The target is an HTH marR-type domain-containing protein from Negativicutes.

Target sequence: MDEEALHILLLLGFHRSNREIGRRIKREGLMPGQPKILEYLWFHDGASQKDISRECIIDKSTVTSLLKRMEKLDLIRKETRPDDQRGINIYLTDKGWEKAKEIRKVIYATDDAMWQGIPEEEKQQFMRTFHKIIANQKKWGD

Starting binder: MEKLTEEDILLMEISNEFFYYTFELGVDPDDYDKVLKEIIEKHGGKYTVKEFKEKLKELNKRL

In silico complex, binder last:
């Protein structure tokens, strides 16, 4: 395999990053959470289950199962809006907010570790170039 | 630069998908081996769960 090819570097980077995040989560004794849903609710507290399924790209039955487990772990609560009988809104509990904060801290610390020893100017140039690559990929359509 | 084999690529693909279910979705840890077995089957079923874990461990030593 061509270890210099972009698609190989993306695979390796993703693999090593995932491995390190997993190690840190385990070492810090963090309970399993649903960081994808927790992060969505961090920015969209009060979202519906339909919004979570659509925006997190998780099928409806899987979202139902994950939310049931999160509720059992006291990470979320469900509320019916008094003025909208169609809606059940999903809110983070205090425990849910703290769990989301802990998980985000691990993820961002792992990001920071990837830049160790790399000059800020090189980081900025890489990020500009990589954003252009992402923009090109978006042109491929949905 | 390390040379990656087709097996190394397969192991990493399975591992990355397993990370999605266990970390991003956060499935119950009691289900980890079941989820991993299902992912292995999806990718051709070349390994038992035990064999996959052993081979991934050896790969990670080289990476």
């Amino acid at each position: 395999m061509d270890e210099e090819a972009l698609h190989i570097l993306l695979l390796l980077g993703f693999h090593r990053s995932n491995r390190e995040i997993g190690r840190r989560i385990k070492r810090e004794g963090l309970m399993p959470g649903q960081p994808k849903i927790l992060e969505y609710l961090w920015f969209h507290d009060g979202a519906s289950q339909k919004d979570i399924s659509r925006e997190c790209i998780i099928d409806k039955s899987t979202v139902t199962s994950l939310l049931k487990r999160m509720e059992k772990l006291d990470l979320i609560r469900k509320e019916t809006r008094p003025d909208d009988q169609r809606g059940i809104n999903i809110y983070l509990t205090d425990k849910g907010w703290e769990k989301a904060k802990e998980i985000r801290k691990v993820i961002y610390a792992t990001d920071d570790a990837m830049w160790q020893g790399i000059p800020e100017e090189e980081k900025q140039q890489f990020m500009r170039t990589f954003h252009k690559i992402i923009a090109n990929q978006k042109k491929w359509g949905d | 630069m390390e040379k990656l084999t087709e097996e190394d690529i397969l192991l990493m693909e399975i591992s990355n998908e397993f990370f999605y279910y266990t970390f991003e979705l956060g499935v119950d840890p009691d289900d980890y081996d079941k989820v991993l077995k299902e992912i292995i089957e999806k990718h051709g079923g070349k390994y038992t769960v035990k064999e996959f874990k052993e081979k991934l461990k050896e790969l990670n030593k080289r990476l």

All structures and binding effects here are predictions, made by scoring computer-generated interfaces rather than by experiment.

What happens when the starting binder, the first parent, takes M12W and F19D in helix 1?

Result: The variant is a far poorer predicted binder, with no reliable placement on the target. In the parent, M12 rests on target L11, L12 and H15, and F19 on target N18 and I21. Crowding by tryptophan or burial of a charged aspartate could be responsible.

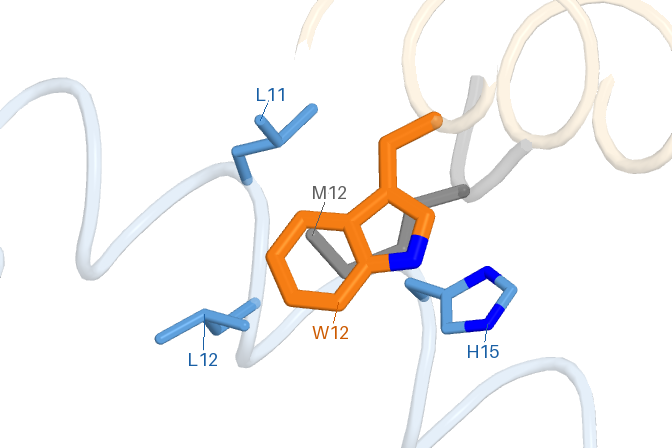
M12W beside target L11, L12 and H15, with the old side chain gray, the new one orange and target residues blue. Dashes in these pictures mark polar contacts in a single prediction; only those that persist from model to model count as bonds in the text.

How does the parent respond to M12F and L25H, both in helix 1?

Result: It scores below its unedited form, and its docking becomes uncertain. A rigid ring replaces flexible M12, while polar histidine replaces the leucine lying against target I58 and L66. Either could be a poor fit.

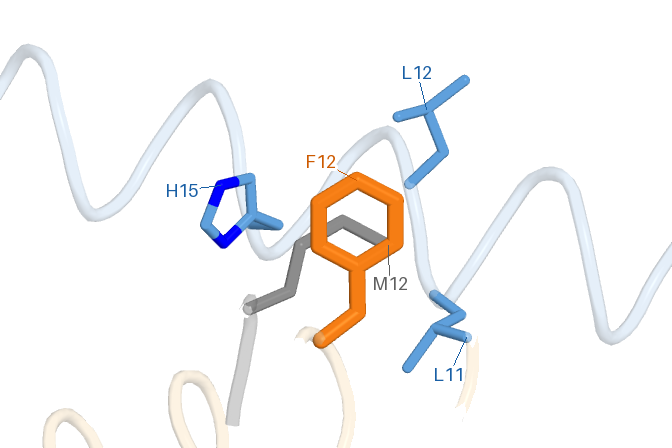
M12F near target L11, L12 and H15.

What do E24W and L25I do at the end of helix 1?

Result: The modelled interface improves, and this variant becomes the parent. Binder E24 offers only a backbone hydrogen bond to target K36. W24 keeps it and lays its ring against target P35, K36 and I107, while I25 preserves leucine's contacts. The added nonpolar burial is a plausible explanation, though the edits are not separated.

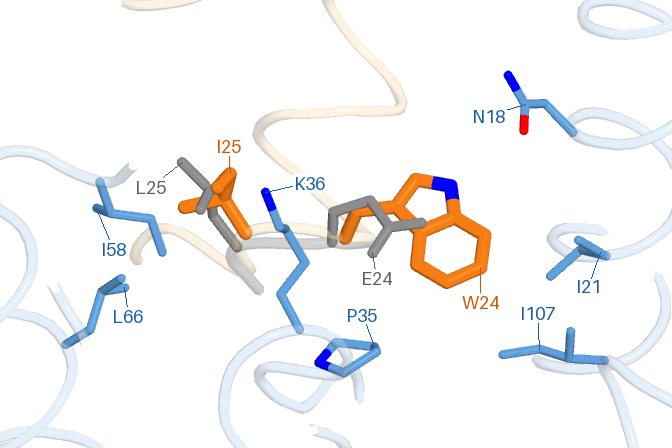
E24W and L25I among target N18, I21, P35, K36, I58, L66 and I107.

How do M12I, F19W and I25L fare together in helix 1?

Result: The variant underperforms the parent in silico. Binder I12 touches target L11 and H15 but loses target L12. W19 keeps phenylalanine's partners and adds a hydrogen bond to target N18, and L25 still meets target I58 and L66. A new hydrogen bond does not guarantee a better design.

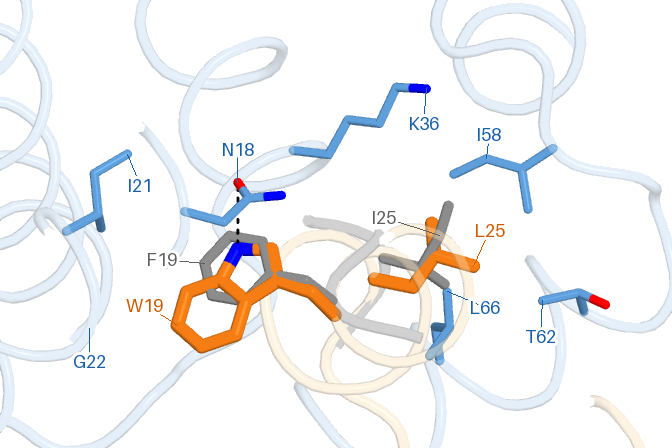
F19W and I25L with target N18, I21, G22, K36, I58, T62 and L66.

What follows from K3E, in the opening loop, combined with I25S?

Result: The variant is far inferior by the score and has no dependable bound arrangement. Serine is probably too small and polar to cover target I58 and L66. The charge reversal may also repel target E3, which binder K3 touches in the parent.

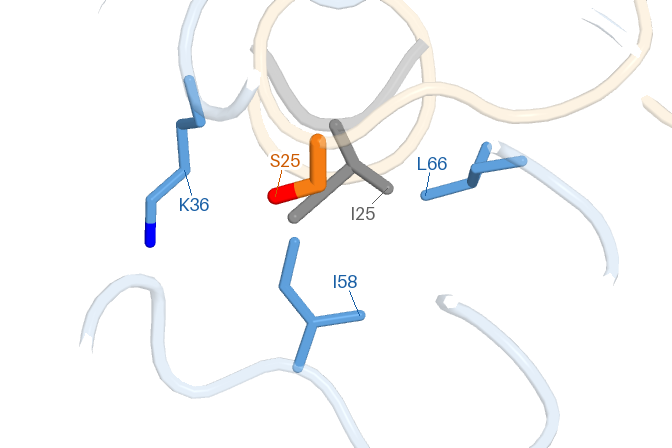
I25S near target K36, I58 and L66, with the variant laid onto the parent's pose.

What if helix 1 takes S15F, F19Y and W24Y?

Result: The modelled interface deteriorates sharply. Binder F15 reaches target H15, N18 and R19, where serine only grazes H15. However, Y19 loses target I21 and G22, and Y24 loses target P35, I107 and the backbone bond to K36. These losses seem to outweigh the gain.

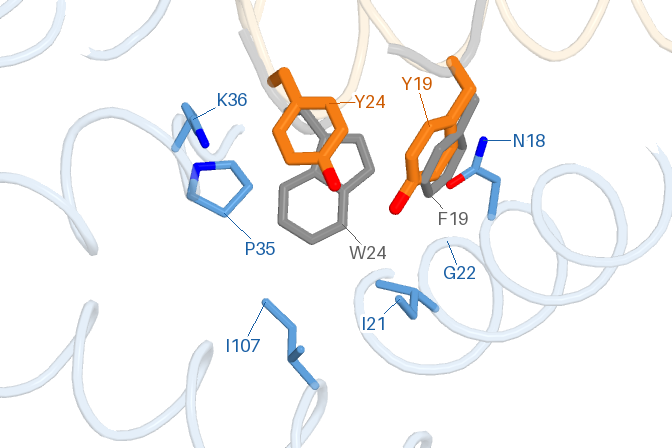
F19Y and W24Y among target N18, I21, G22, P35, K36 and I107.

How do F19W and I25L perform with binder M12 left in place?

Result: This variant scores below the parent, so the pair is unfavorable even without M12I. W19 still meets target N18, I21 and G22, and L25 still meets target I58 and L66. The unchanged partners do not explain the decline.

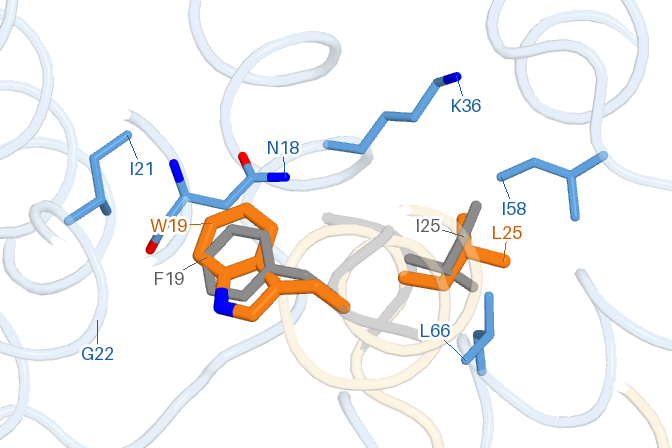
F19W and I25L beside target N18, I21, G22, K36, I58 and L66.

What is the effect of I25W alone?

Result: The variant is a poorer predicted binder. The larger side chain keeps target I58 and L66 and extends to target K36, while binder Y20 loses its hydrogen bond to that lysine. In this parent, the ring may disturb its neighbors.

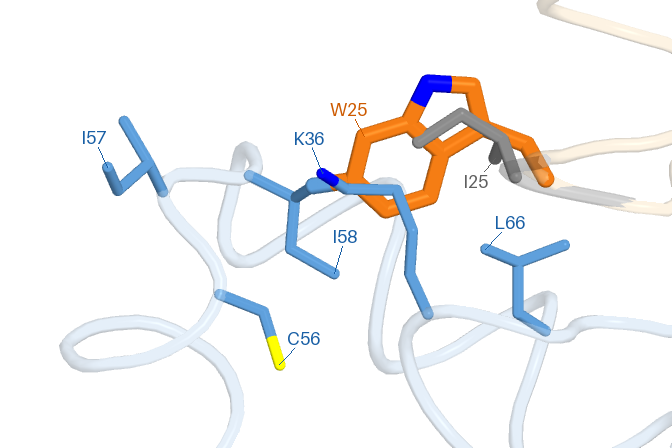
I25W with target K36, C56, I57, I58 and L66.

What does M1H do at the binder's N-terminus?

Result: The score is essentially unchanged, and the parent stays. Methionine's contact with target L12 disappears and histidine finds no lasting partner, suggesting that this contact contributes little.

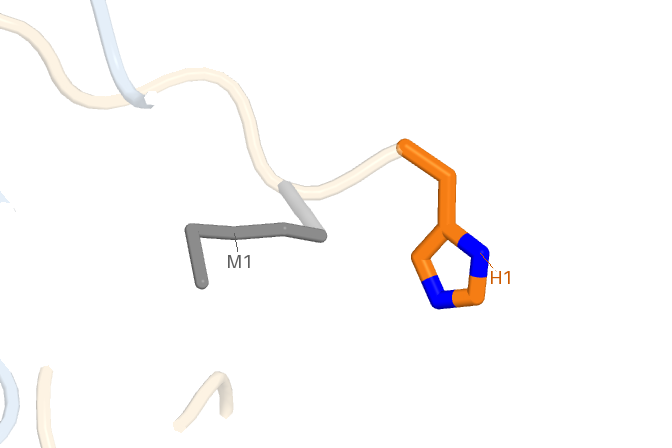
M1H, with the old binder laid onto the new pose and no target residue close enough to draw.

How does E38K, in helix 2, affect the design?

Result: The variant outperforms the parent in silico and replaces it. Neither side chain steadily touches the target, so the effect is presumably indirect, perhaps through charge or helix positioning. Elsewhere, binder N16 gains a hydrogen bond to the backbone of target L11, and F23 reaches target P32. Binder W24 gains a hydrogen bond to target N18 but leaves P35.

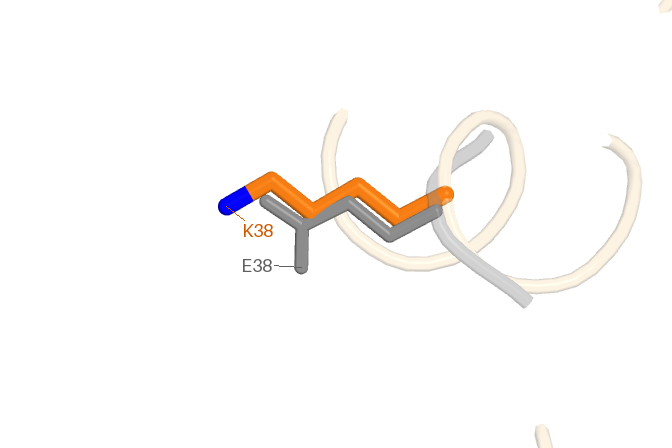
E38K, with no target residue close enough to draw.

What happens when this parent takes I25W along with H43F in helix 2?

Result: The variant scores far below the parent. Binder W25 spreads onto target K36, I37 and C56 as well as I58 and L66, while F43 stays off the interface. Binder D28 loses its salt bridge to target R69, and Y20 and N60 lose hydrogen bonds to target K36 and R19. The wider coverage may come at the expense of these polar links.

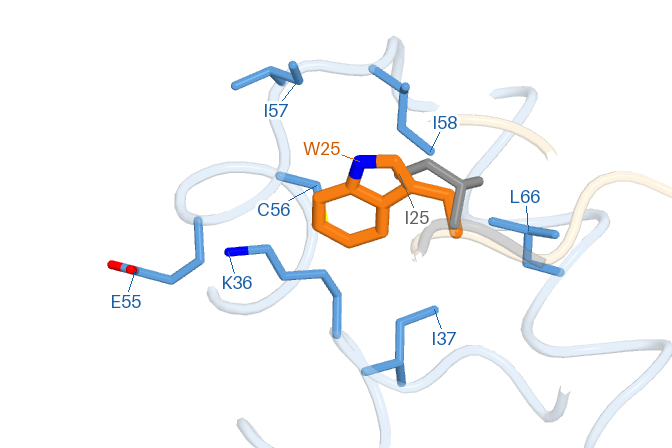
I25W among target K36, I37, E55, C56, I57, I58 and L66.

How does I25W fare alongside M12L and Y21K in helix 1?

Result: The combination is superior by the score and becomes the parent. Binder W25 now lies against target I58, T62 and L66, without engaging K36. Binder L12 holds target L11 and H15, binder L4 picks up target L12, and position 21 remains without a steady partner. Tryptophan's value appears to depend on its setting, although Y20 loses its bond to target K36 here too and no single edit can take the credit.

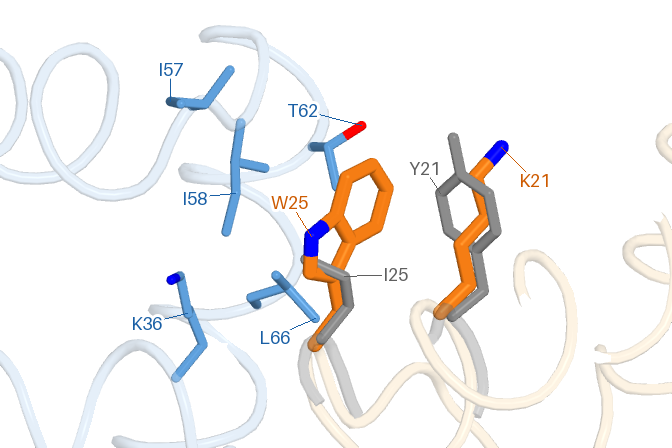
I25W and Y21K, with target K36, I57, I58, T62 and L66.

What comes of the loop edits K3Q and D28Y?

Result: The variant is a much poorer predicted binder. Binder position 3 has little contact to lose. Y28 still touches target R69 but cannot form aspartate's salt bridge, and binder W25 shifts from target T62 and L66 toward K36. The charge pair may help position the end of helix 1.

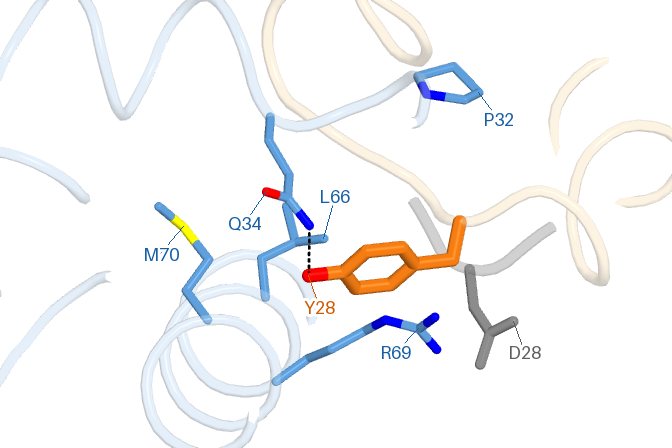
D28Y near target P32, Q34, L66, R69 and M70.

What about F19N with L63E at the binder's C-terminus?

Result: The modelled interface deteriorates. Binder E63 forms a salt bridge with target R16 but gives up leucine's contact with target L12. Small, polar N19 retains target N18 while losing I21 and G22, and binder F23 loses target I25. The charge pair apparently cannot repay the lost nonpolar contact.

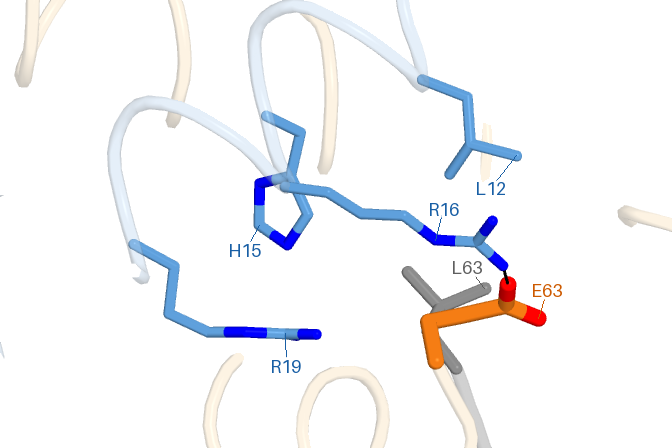
L63E beside target L12, H15, R16 and R19.

How does M1H perform when paired with D33E in helix 2?

Result: The variant scores above the parent, and both edits carry forward. Binder H1 touches target E3, whereas methionine has no steady partner in this parent. Position 33 stays off the interface. The new contact may help, but M1H alone makes no difference in an earlier parent, so the cause is uncertain.

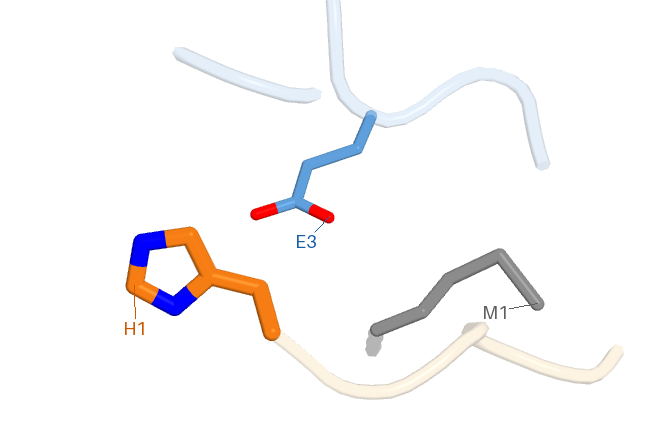
M1H near target E3, with the old binder laid onto the new pose.

What do I9L and N16F do in helix 1?

Result: The variant badly underperforms the parent in silico. Binder L9 only brushes target L11, which isoleucine contacts more fully. F16 rests against target L11, F14 and H15, but cannot make asparagine's hydrogen bonds to the backbone of L11 and H15. This site likely needs a polar side chain, though the two edits' effects are not separated.

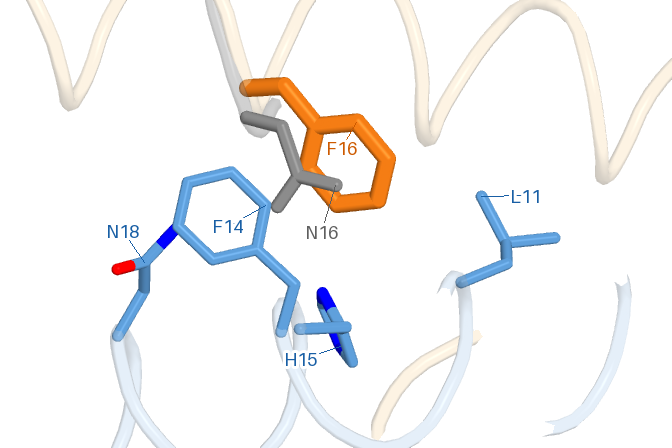
N16F among target L11, F14, H15 and N18.

What is the effect of P29S at the start of helix 2?

Result: The variant is far inferior by the score. Both residues merely graze target R69, so direct contact explains little. Proline's rigidity may hold the preceding binder loop, which carries G26 and D28, in a useful shape.

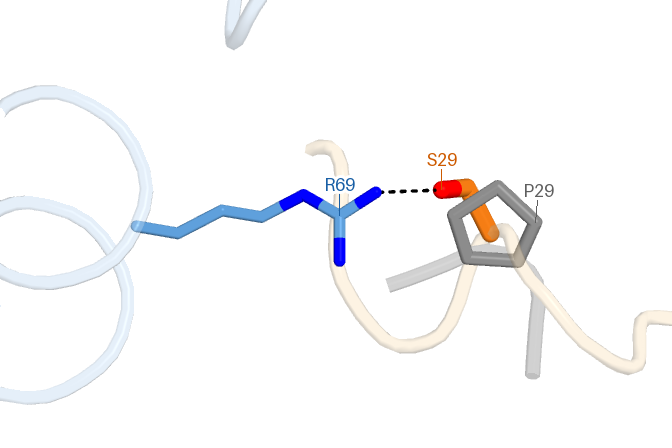
P29S near target R69.

How does W24Y fare on its own?

Result: It scores far below the parent. Binder Y24 keeps the backbone bond to target K36 but loses tryptophan's hydrogen bond to target N18 and its side-chain contacts with target I21, P35, K36 and I107. This single edit suggests that the site needs the indole's breadth and hydrogen-bond donor, beyond simply an aromatic ring.

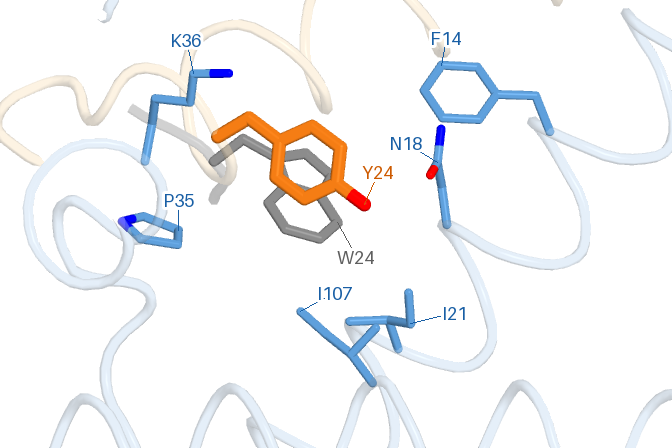
W24Y among target F14, N18, I21, P35, K36 and I107.

What happens with F19I and L63I?

Result: The modelled interface deteriorates greatly. Binder I19 touches target N18 but loses I21 and G22. Binder I63 trades contact with target L12 for a backbone hydrogen bond to target R16, and W24 also loses target I21. Both replacements are hydrophobic, so shape probably matters as well.

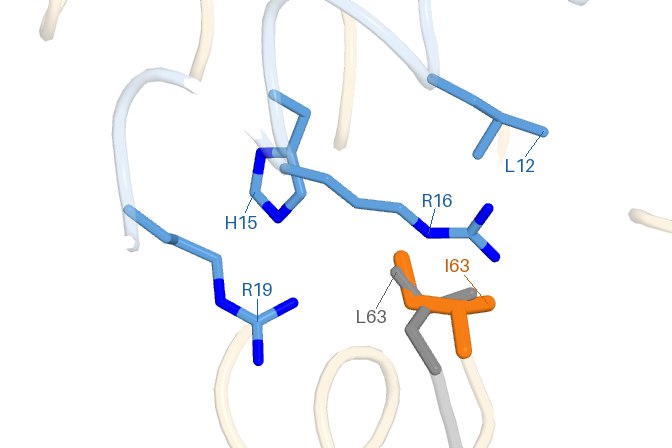
L63I beside target L12, H15, R16 and R19.

The best design is the parent produced by M1H and D33E. It is a far better predicted binder than the start, with a confidently modelled interface, and carries M1H, M12L, Y21K, E24W, L25W, D33E and E38K.

Final binder: HEKLTEEDILLLEISNEFFYKTFWWGVDPDDYEKVLKKIIEKHGGKYTVKEFKEKLKELNKRL

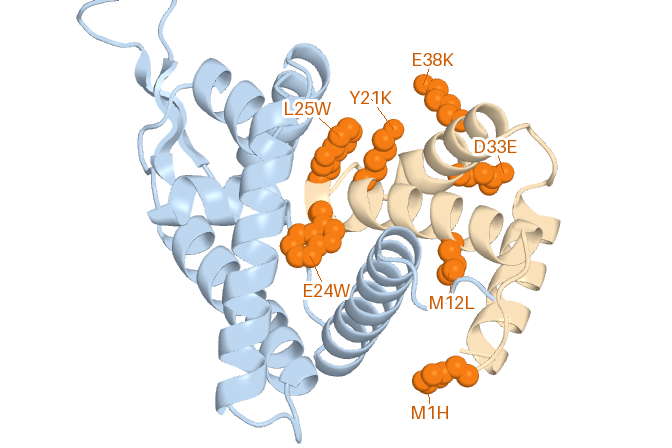
The whole final complex, with the target pale blue, the binder pale orange and side chains that differ from the start as orange spheres.

The predictions favor an interface carried mainly by binder helix 1. Its aromatic cluster places F19 against target N18, I21 and G22, F23 against target I21, I25, P32, P35 and I107, and W24 between target N18, I21, P35, K36 and I107. Binder position 25 suits a hydrophobic side chain over target I58 and L66, with tryptophan favored only alongside M12L and Y21K. Near target L11, L12 and H15, the models favor aliphatic side chains at binder positions 9, 12 and 63.

The favored polar anchors are binder N16, bonded to the target backbone, and D28, paired with target R69. Binder P29 and K38 appear to help indirectly. The predictions argue most directly against tyrosine at 24 and serine at 29. Combined edits also caution against rings at 12 or 16, polar residues at 25, removing the charge at 28, and replacing F19.